# An antibody Fv against a Listeria thioredoxin family protein

## The starting design and how it sat

The starting design was an antibody Fv directed at a thioredoxin family protein from Listeria. All structures here were computed, and every outcome came from a predicted interface score, not from measurement.

Target sequence: MREITNIQMKQILSDKKTGYVYVGRPSCPDCDPFQKKLRNALKETDRQGYYYNTDAARKADKNYTEIIKQMNVRVVPTLIYFTRGLETDRYKGDLDDTNQIKEWLQKQK

Starting Fv: VH: QVQLVQSGAEVKKPGASVKVSCKAFGYTFTDYGIHWVRQAPGQGLEWVGWIDTYSGSTRYAQKFQGRVTMTRDTSISTAYMELSRLRSDDTAVYYCARNLDGFLYDPLAYWGQGTMVTVSS VL: DIQMTQSPSSVSASVGDRVTIACQASQSVYDYLNWYQQRPGKAPQLLIYKATELHSGVPSRFSGSGSGTDFTLTINSLQPEDFATYYCQQGVSLPFTFGGGTKLEIK

Predicted structure:
């Protein structure tokens, strides 16, 4: 996964980009195990995603919460698929089940 | 101008249930979640749980899992916390609180006035 | 769960004094550390967030410092309205946990 900045996350939204965005932070205990499973699932399905690190985002700009609000992210970890700058699906499966993560990745168009 | 107004004090017997309401004013209710925090008399603060007012999704502290239910009614901008199988050590002031911004982990910037729940035989 | 330990549990001070309150987390909470003031019979009020940021309307005599596990709230030139109980709280992970509180009594 490629880690992205506040500016790059805004560009995904404004430039109508398509792709997977993982929203998480190293300081979240649930995030590290999920992130490892997601990296493996992306590799095994030959897919690439972006990592919006909210620890880094918060440190860089106190107004990062406007981006979080626009993405409708209330909790971490969160995994979203964007189509042309709009959310078209969000992962709601078991965070500990790599097969569910792979299946979710593979059904996005 | 953000304001959270809670329902009035309750006196309950052990084994009963209580439902506390929290009505929001001065902002778009579904843009911010609601936390519930309690304070036993003369004691500190204890987090009970949270509800995403947009989706209705909830998170509860493990000690309340199975006894607490948090709901909301978006048509009247009101959050609810119901606690069942009450015991005397559930006697506390129950606060609702809203985050500063929309993220669950943001600080608790706005608080209701509190609702005293007394559980006694 | 992350345990938050405050010290002292209470303090008596005079108007004009400088007061410090310590908060220690059982593991790193980074800068996800908030301070609340609670006056008798009132709801808590947000005082400081992100360890050092004053909430809107909070007087500049209040300051916060620290990161990781060790945090301090400082009140410079104590005023009569500062009679209250102060709580630290970690917001890094659920459940949110609070310190046991520090009751500040004005002589």
């Amino acid at each position: 996964m490629r880690e992205i900045t506040n500016i790059q996350m805004k560009q995904i939204l404004s430039d109508k980009k398509t792709g997977y965005v993982y929203v998480g932070r190293p300081s979240c205990p649930d995030c590290d195990p999920f992130q490892k499973k997601l990296r493996n699932a992306l590799k095994e399905t030959d897919r690439q995603g972006y990592y919006y690190n909210t620890d880094a985002a918060r440190k860089a700009d106190k107004n990062y919460t406007e981006i979080i609000k626009q993405m409708n992210v209330r909790v971490v970890p969160t995994l979203i698929y964007f189509t042309r700058g709009l959310e078209t699906d969000r992962y709601k499966g078991d965070l500990d089940d790599t097969n569910q993560i792979k299946e979710w990745l593979q059904k996005q168009k | 101008q953000v304001q959270l107004v809670q329902s009035g004090a309750e006196v309950k017997k052990p084994g009963a249930s209580v439902k506390v309401s929290c009505k929001a004013f001065g902002y778009t209710f579904t843009d911010y979640g609601i936390h519930w925090v309690r304070q036993a008399p003369g004691q500190g603060l204890e987090w009970v749980g949270w509800i995403d007012t947009y989706s209705g999704s909830t998170r509860y502290a493990q000690k309340f899992q199975g006894r607490v239910t948090m709901t909301r009614d978006t048509s009247i901008s009101t959050a609810y916390m119901e606690l069942s199988r009450l015991r005397s050590d559930d006697t506390a002031v129950y606060y609702c609180a809203r985050n500063l911004d929309g993220f669950l982990y943001d600080p608790l910037a706005y608080w209701g006035q509190g609702t005293m729940v007394t559980v006694s035989s | 769960d992350i345990q938050m330990t405050q010290s002292p549990s209470s303090v008596s001070a005079s108007v004009g004094d400088r007061v410090t309150i310590a908060c220690q987390a059982s593991q790193s909470v980074y800068d996800y550390l908030n301070w609340y003031q609670q006056r008798p019979g009132k709801a808590p009020q947000l005082l400081i967030y992100k360890a050092t940021e004053l909430h809107s309307g909070v007087p500049s005599r209040f300051s916060g410092s620290g990161s990781g596990t060790d945090f301090t709230l400082t009140i410079n030139s104590l005023q009569p309205e500062d009679f209250a109980t102060y709580y630290c709280q970690q917001g890094v992970s659920l459940p949110f946990t609070f310190g046991g509180g520090t009751k500040l009594e004005i002589k």

Binder residues are marked HC (heavy chain) or LC (light chain) and numbered sequentially along each chain, not by an antibody scheme.

The HC gathered around target loop residues V73 to V76. HC D52 formed a salt bridge with target R74, HC T30 made a backbone hydrogen bond to it, and HC W50 lay against target R74 and V75. In CDR-H3, HC F103 spanned this loop and helical target I68, while HC L104 and Y105 hydrogen-bonded to the loop's backbone. The LC covered target R25, S27 and P29, along with helical D55 and R58.

## CDR-H3 and its neighbouring loops

The first variant, HC L104D with LC V92S, was level with the starting design by the score. Aspartate kept leucine's backbone hydrogen bond with target R74 and its contact with V75, suggesting that the main chain did much of the work here. The LC serine kept the backbone bond to target R25 but lost packing against S27. The starting design remained the parent.

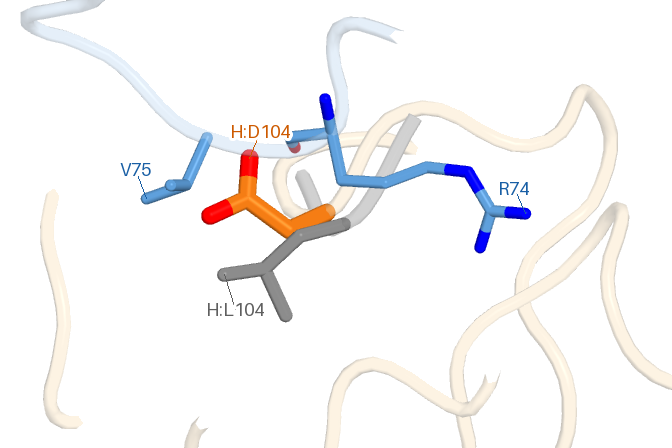
HC L104D beside target R74 and V75, with the old side chain gray, the new one orange and target residues blue. The close-ups each come from a single predicted structure, whose polar contacts are dashed; some don't hold up in repeat predictions, and the text doesn't count them.

HC Y54D with HC G102I outperformed the parent in silico and replaced it. Position 54, in CDR-H2, only grazed target N72 and R74 with either side chain. In CDR-H3, glycine had scarcely reached target R74, whereas isoleucine rested against I68, K69, N72 and R74. Burying this surface was the likelier source of the gain, although neither substitution was tested alone.

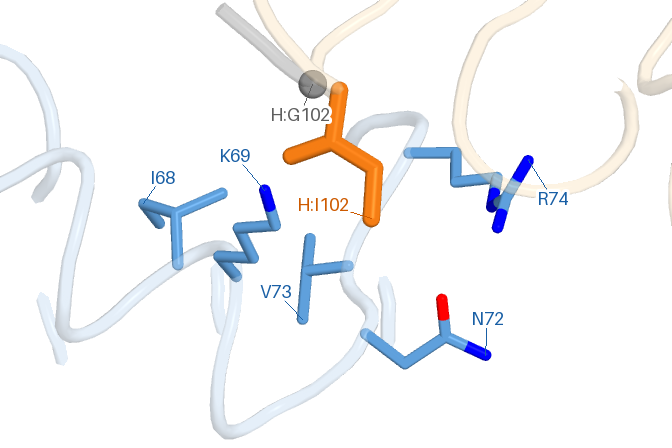
HC G102I with target I68, K69, N72, V73 and R74.

A variant combining HC Y32N and Y105T with LC Y32K and K50R was far inferior by the score and was dropped. It could not be placed reliably on the target. In the parent, HC Y105 had hydrogen-bonded to the target V76 backbone and LC Y32 to target D55. Losing those rings, or adding positive charge near target R58, may have contributed.

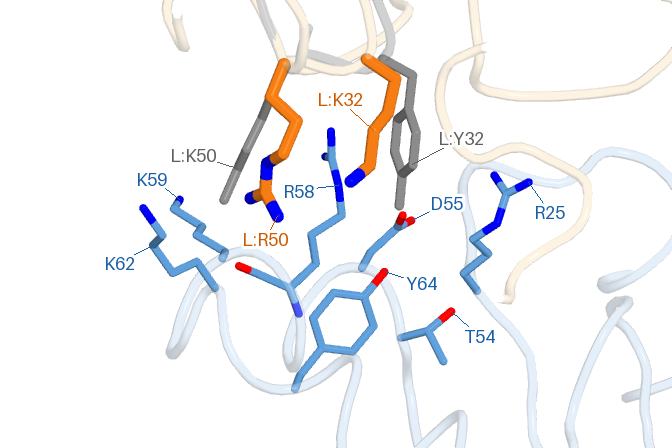
LC Y32K and K50R laid onto the parent's pose, near target R25, D55 and R58.

## CDR-H1 and CDR-H2 around target R74

HC Y32D with HC R59K was expected to reduce affinity and was not kept. HC Y32 had brushed target K69 and R74, and aspartate brushed only R74. Either residue at HC 59 just reached target V75. These marginal contacts did not explain the decline.

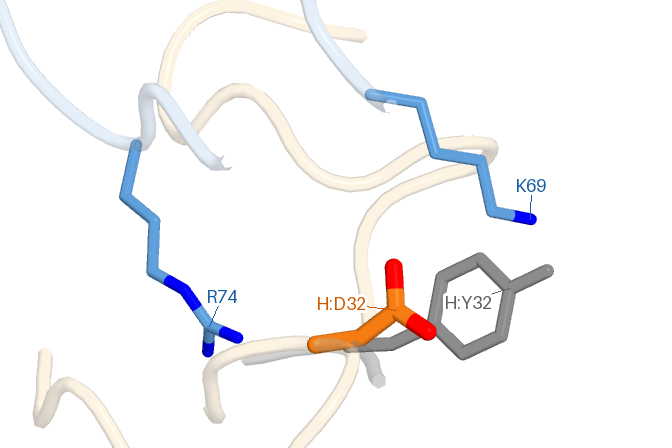
HC Y32D beside target K69 and R74.

Pairing HC D52Y with HC L104F gave a variant that greatly underperformed in silico, so the parent stayed. No dependable pose emerged. Tyrosine could not reproduce the salt bridge from HC D52 to target R74, and phenylalanine may have been too bulky beside target V75.

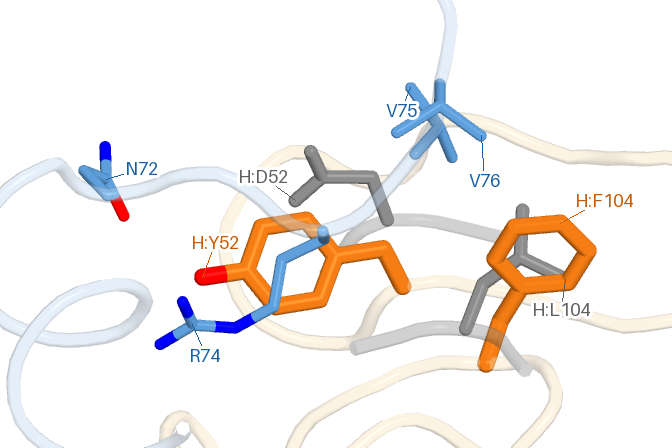
HC L104F and D52Y with target N72, R74, V75 and V76.

## CDR-H3 and CDR-L1 along the target loop and helices

HC T53Q, F103I and Y105M with LC Y32H were expected to reduce affinity sharply and were discarded. The binding mode was unresolved. HC T53 had been peripheral, but HC F103 and Y105 had together covered target I68 and V73 to V76, a surface that the nonaromatic replacements perhaps fitted poorly.

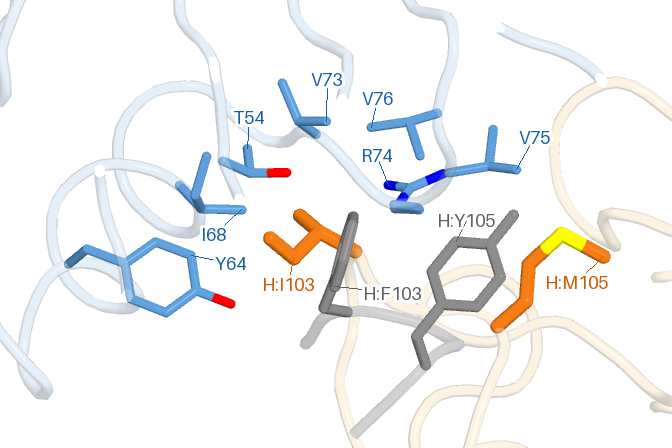
HC F103I and Y105M with target Y64, I68 and V73 to V76.

HC L104I with LC Y32E was superior by the score and became the parent. Isoleucine preserved the backbone bond with target R74 and the packing against V75. Glutamate gave up tyrosine's hydrogen bond to target D55 but stayed against R58, whose positive charge may have suited it. Elsewhere, HC R59 gained a salt bridge with target D30 and a hydrogen bond to the V76 backbone, and HC D101 settled against target K69. Some packing was lost, including that of HC Y105 against target V76, so no single change accounted for the gain.

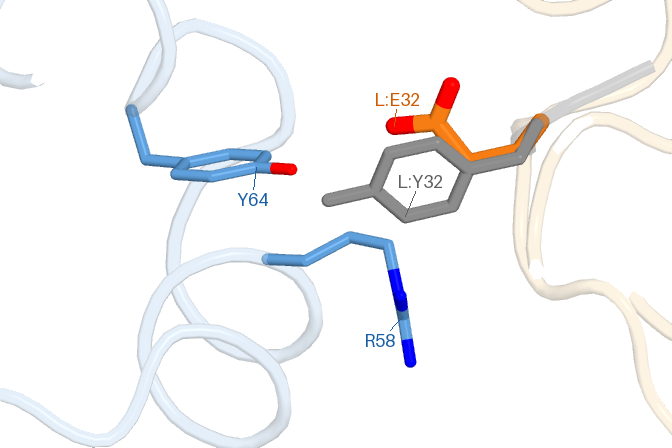
LC Y32E near target R58 and Y64, with the old binder laid onto the new pose.

Against this parent, HC D101G with HC F103L was far inferior by the score and was set aside. Its placement was uncertain. Glycine removed the side chain that had formed a salt bridge with target K69 and may have loosened CDR-H3. Leucine replaced a ring that had touched target Y64, I68 and V73 to V76.

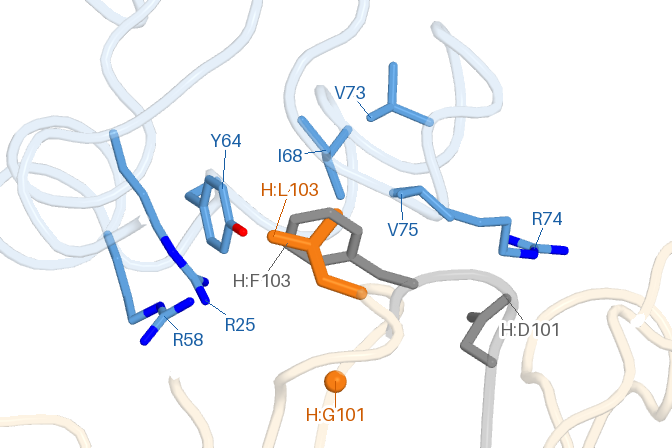
HC F103L and D101G with target R58, Y64, I68 and V73 to V75.

HC D101Y with HC I104Q underperformed heavily in silico and was not carried forward. Without a trustworthy pose, the cause could only be inferred. Tyrosine lacked the charge to pair with target K69, and glutamine brought a longer, flexible side chain to the position beside target V75.

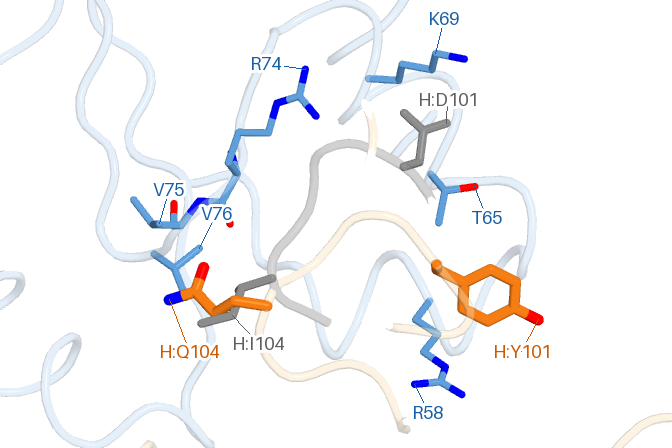
HC I104Q and D101Y with target T65, K69, R74 and V75.

The combination of HC F103Y and Y105R with LC Y30S and E53A was expected to reduce affinity greatly, leaving the parent unchanged. No reliable complex was predicted. The parent's LC Y30 had lain against target R58 and K59, and its LC E53 had formed a salt bridge with target K62. Besides shortening those side chains, the variant put arginine where HC Y105 had met target R25, possibly causing repulsion.

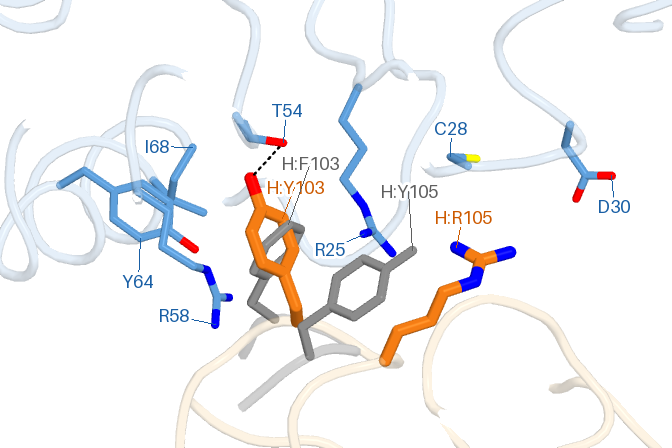
HC F103Y and Y105R with target R25, D30, Y64 and I68.

HC F103L with LC E32Y, E53D and G91S was expected to enhance affinity, and this variant became the parent. The pose shifted. Leucine covered less than phenylalanine had, retaining target I68, V73 and R74, while HC W50 and D52 gained packing against target R74, and HC I102 against target I68. The restored LC Y32 hydrogen-bonded to target D55 and lay against R25 and R58. LC D53 lost the salt bridge to target K62, LC 91 made no lasting contact before or after, and HC R59 lost its bonds to target D30 and V76.

The benefit may have come from the overall reseating. Leucine's acceptance here also suggested that HC D101G had been the larger problem in their earlier pairing, although the LC differed.

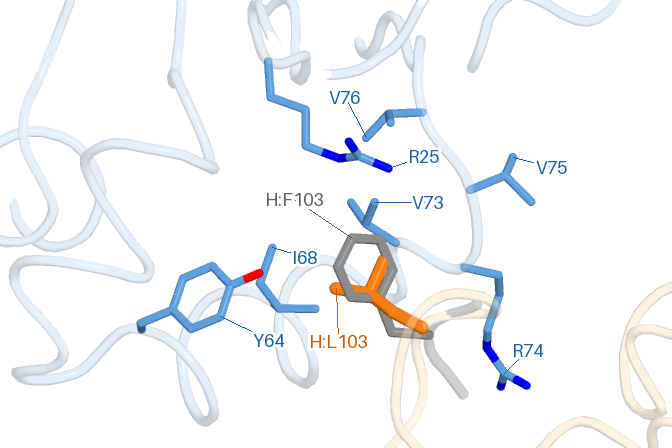
HC F103L with target Y64, I68 and V73 to V76.

## The CDR-H1 and CDR-L1 edges

HC T30V with LC Y30H was inferior by the score and was dropped. Valine kept the backbone hydrogen bond to target R74, and histidine still met target S27. However, LC K50 lost its hydrogen bond to the target R58 backbone and sat near that residue's like charge, a possible indirect cost.

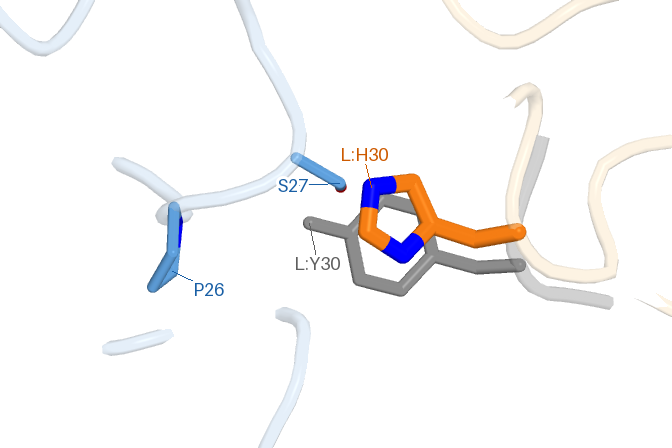
LC Y30H beside target P26 and S27.

## The CDR-H3 tip

A variant carrying HC Y32D, I102R and I104P with LC V92L underperformed by a wide margin in silico and was rejected. Arginine hydrogen-bonded to the target K69 backbone, but surrendered most of isoleucine's packing and brought positive charge near target R74. Proline, which has no amide hydrogen, lost the backbone bond with R74, and neighbouring HC L103 came away from target V73 and R74. The other substituted positions changed little in their contacts, pointing to CDR-H3 as the probable cause.

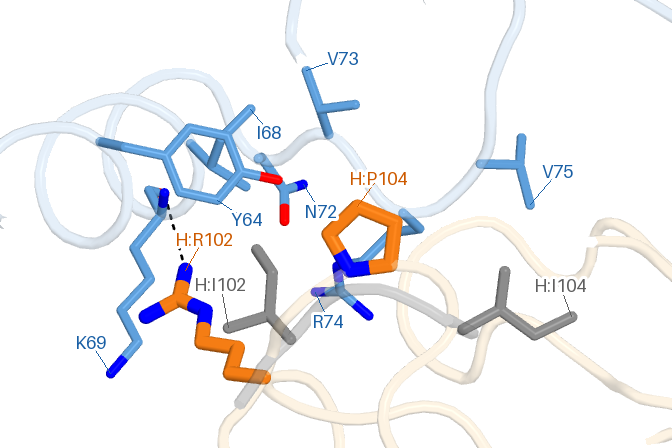
HC I102R and I104P with target I68, K69, R74 and V75.

HC L103W with HC Y105R was far inferior by the score and was not retained. Tryptophan reached more of the target than leucine had, including R25, T54 and a hydrogen bond to Y64. Arginine kept the bond to the target V76 backbone and formed a salt bridge with D30, but lacked tyrosine's packing. The pose shifted, separating HC W50 from target V75 and breaking the salt bridge between HC D52 and target R74. The new contacts apparently did not compensate.

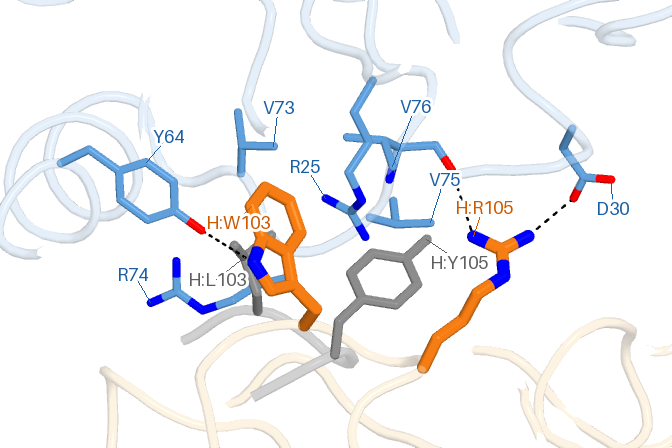
HC L103W and Y105R with target R25, D30, Y64 and V73 to V76.

HC I102L, I104M and Y105S with LC V92L were expected to reduce affinity substantially, and the parent was kept. The leucines and methionine preserved most of the earlier contacts. Serine only skimmed target R25, losing tyrosine's packing against R25, V75 and V76 and its hydrogen bond to the V76 backbone. That loss was the most plausible explanation, though it was not isolated.

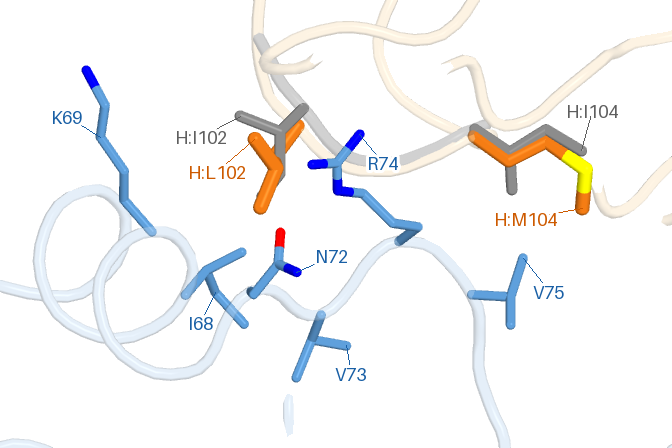
HC I102L and I104M with target I68, K69 and N72 to V75.

## The interface as a whole

The best design was the variant that introduced HC F103L with LC E32Y, E53D and G91S. It was far superior to the start by the score, with a confidently predicted interface. In all, it carried HC Y54D, G102I, F103L and L104I and LC E53D and G91S, with LC 32 back at tyrosine.

Final Fv: VH: QVQLVQSGAEVKKPGASVKVSCKAFGYTFTDYGIHWVRQAPGQGLEWVGWIDTDSGSTRYAQKFQGRVTMTRDTSISTAYMELSRLRSDDTAVYYCARNLDILIYDPLAYWGQGTMVTVSS VL: DIQMTQSPSSVSASVGDRVTIACQASQSVYDYLNWYQQRPGKAPQLLIYKATDLHSGVPSRFSGSGSGTDFTLTINSLQPEDFATYYCQQSVSLPFTFGGGTKLEIK

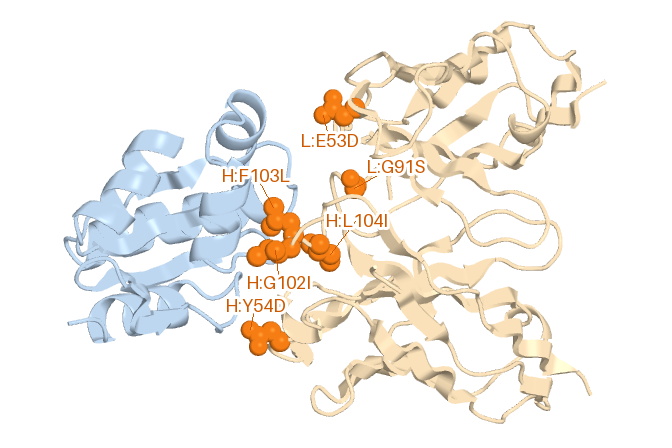
The whole final complex, with the target pale blue, the binder pale orange and side chains that differ from the start as orange spheres.

The predictions favored a hydrophobic CDR-H3 tip against target I68 and the N72 to V76 loop: isoleucine at HC 102, leucine or phenylalanine at HC 103, and tyrosine at HC 105. At HC 104, the better designs used leucine or isoleucine and kept the backbone bond with target R74, though aspartate was also tolerated. Acidic HC D52 and aromatic HC W50 completed the setting for R74. On the LC, acidic D31 paired with target R58, Y32 met target R25, D55 and R58, and Y30, V92 and S93 lined the target's R25 to P29 loop. Glutamate was also accepted at LC 32.

The predictions disfavored every variant that replaced HC Y105, D101 or D52, as well as those with arginine at HC 102, tryptophan at HC 103 or proline at HC 104. Each of these came with other substitutions, so the individual warnings remained inferences. Overall, the predictions favored adding packing while preserving the salt bridge and backbone bond to target R74.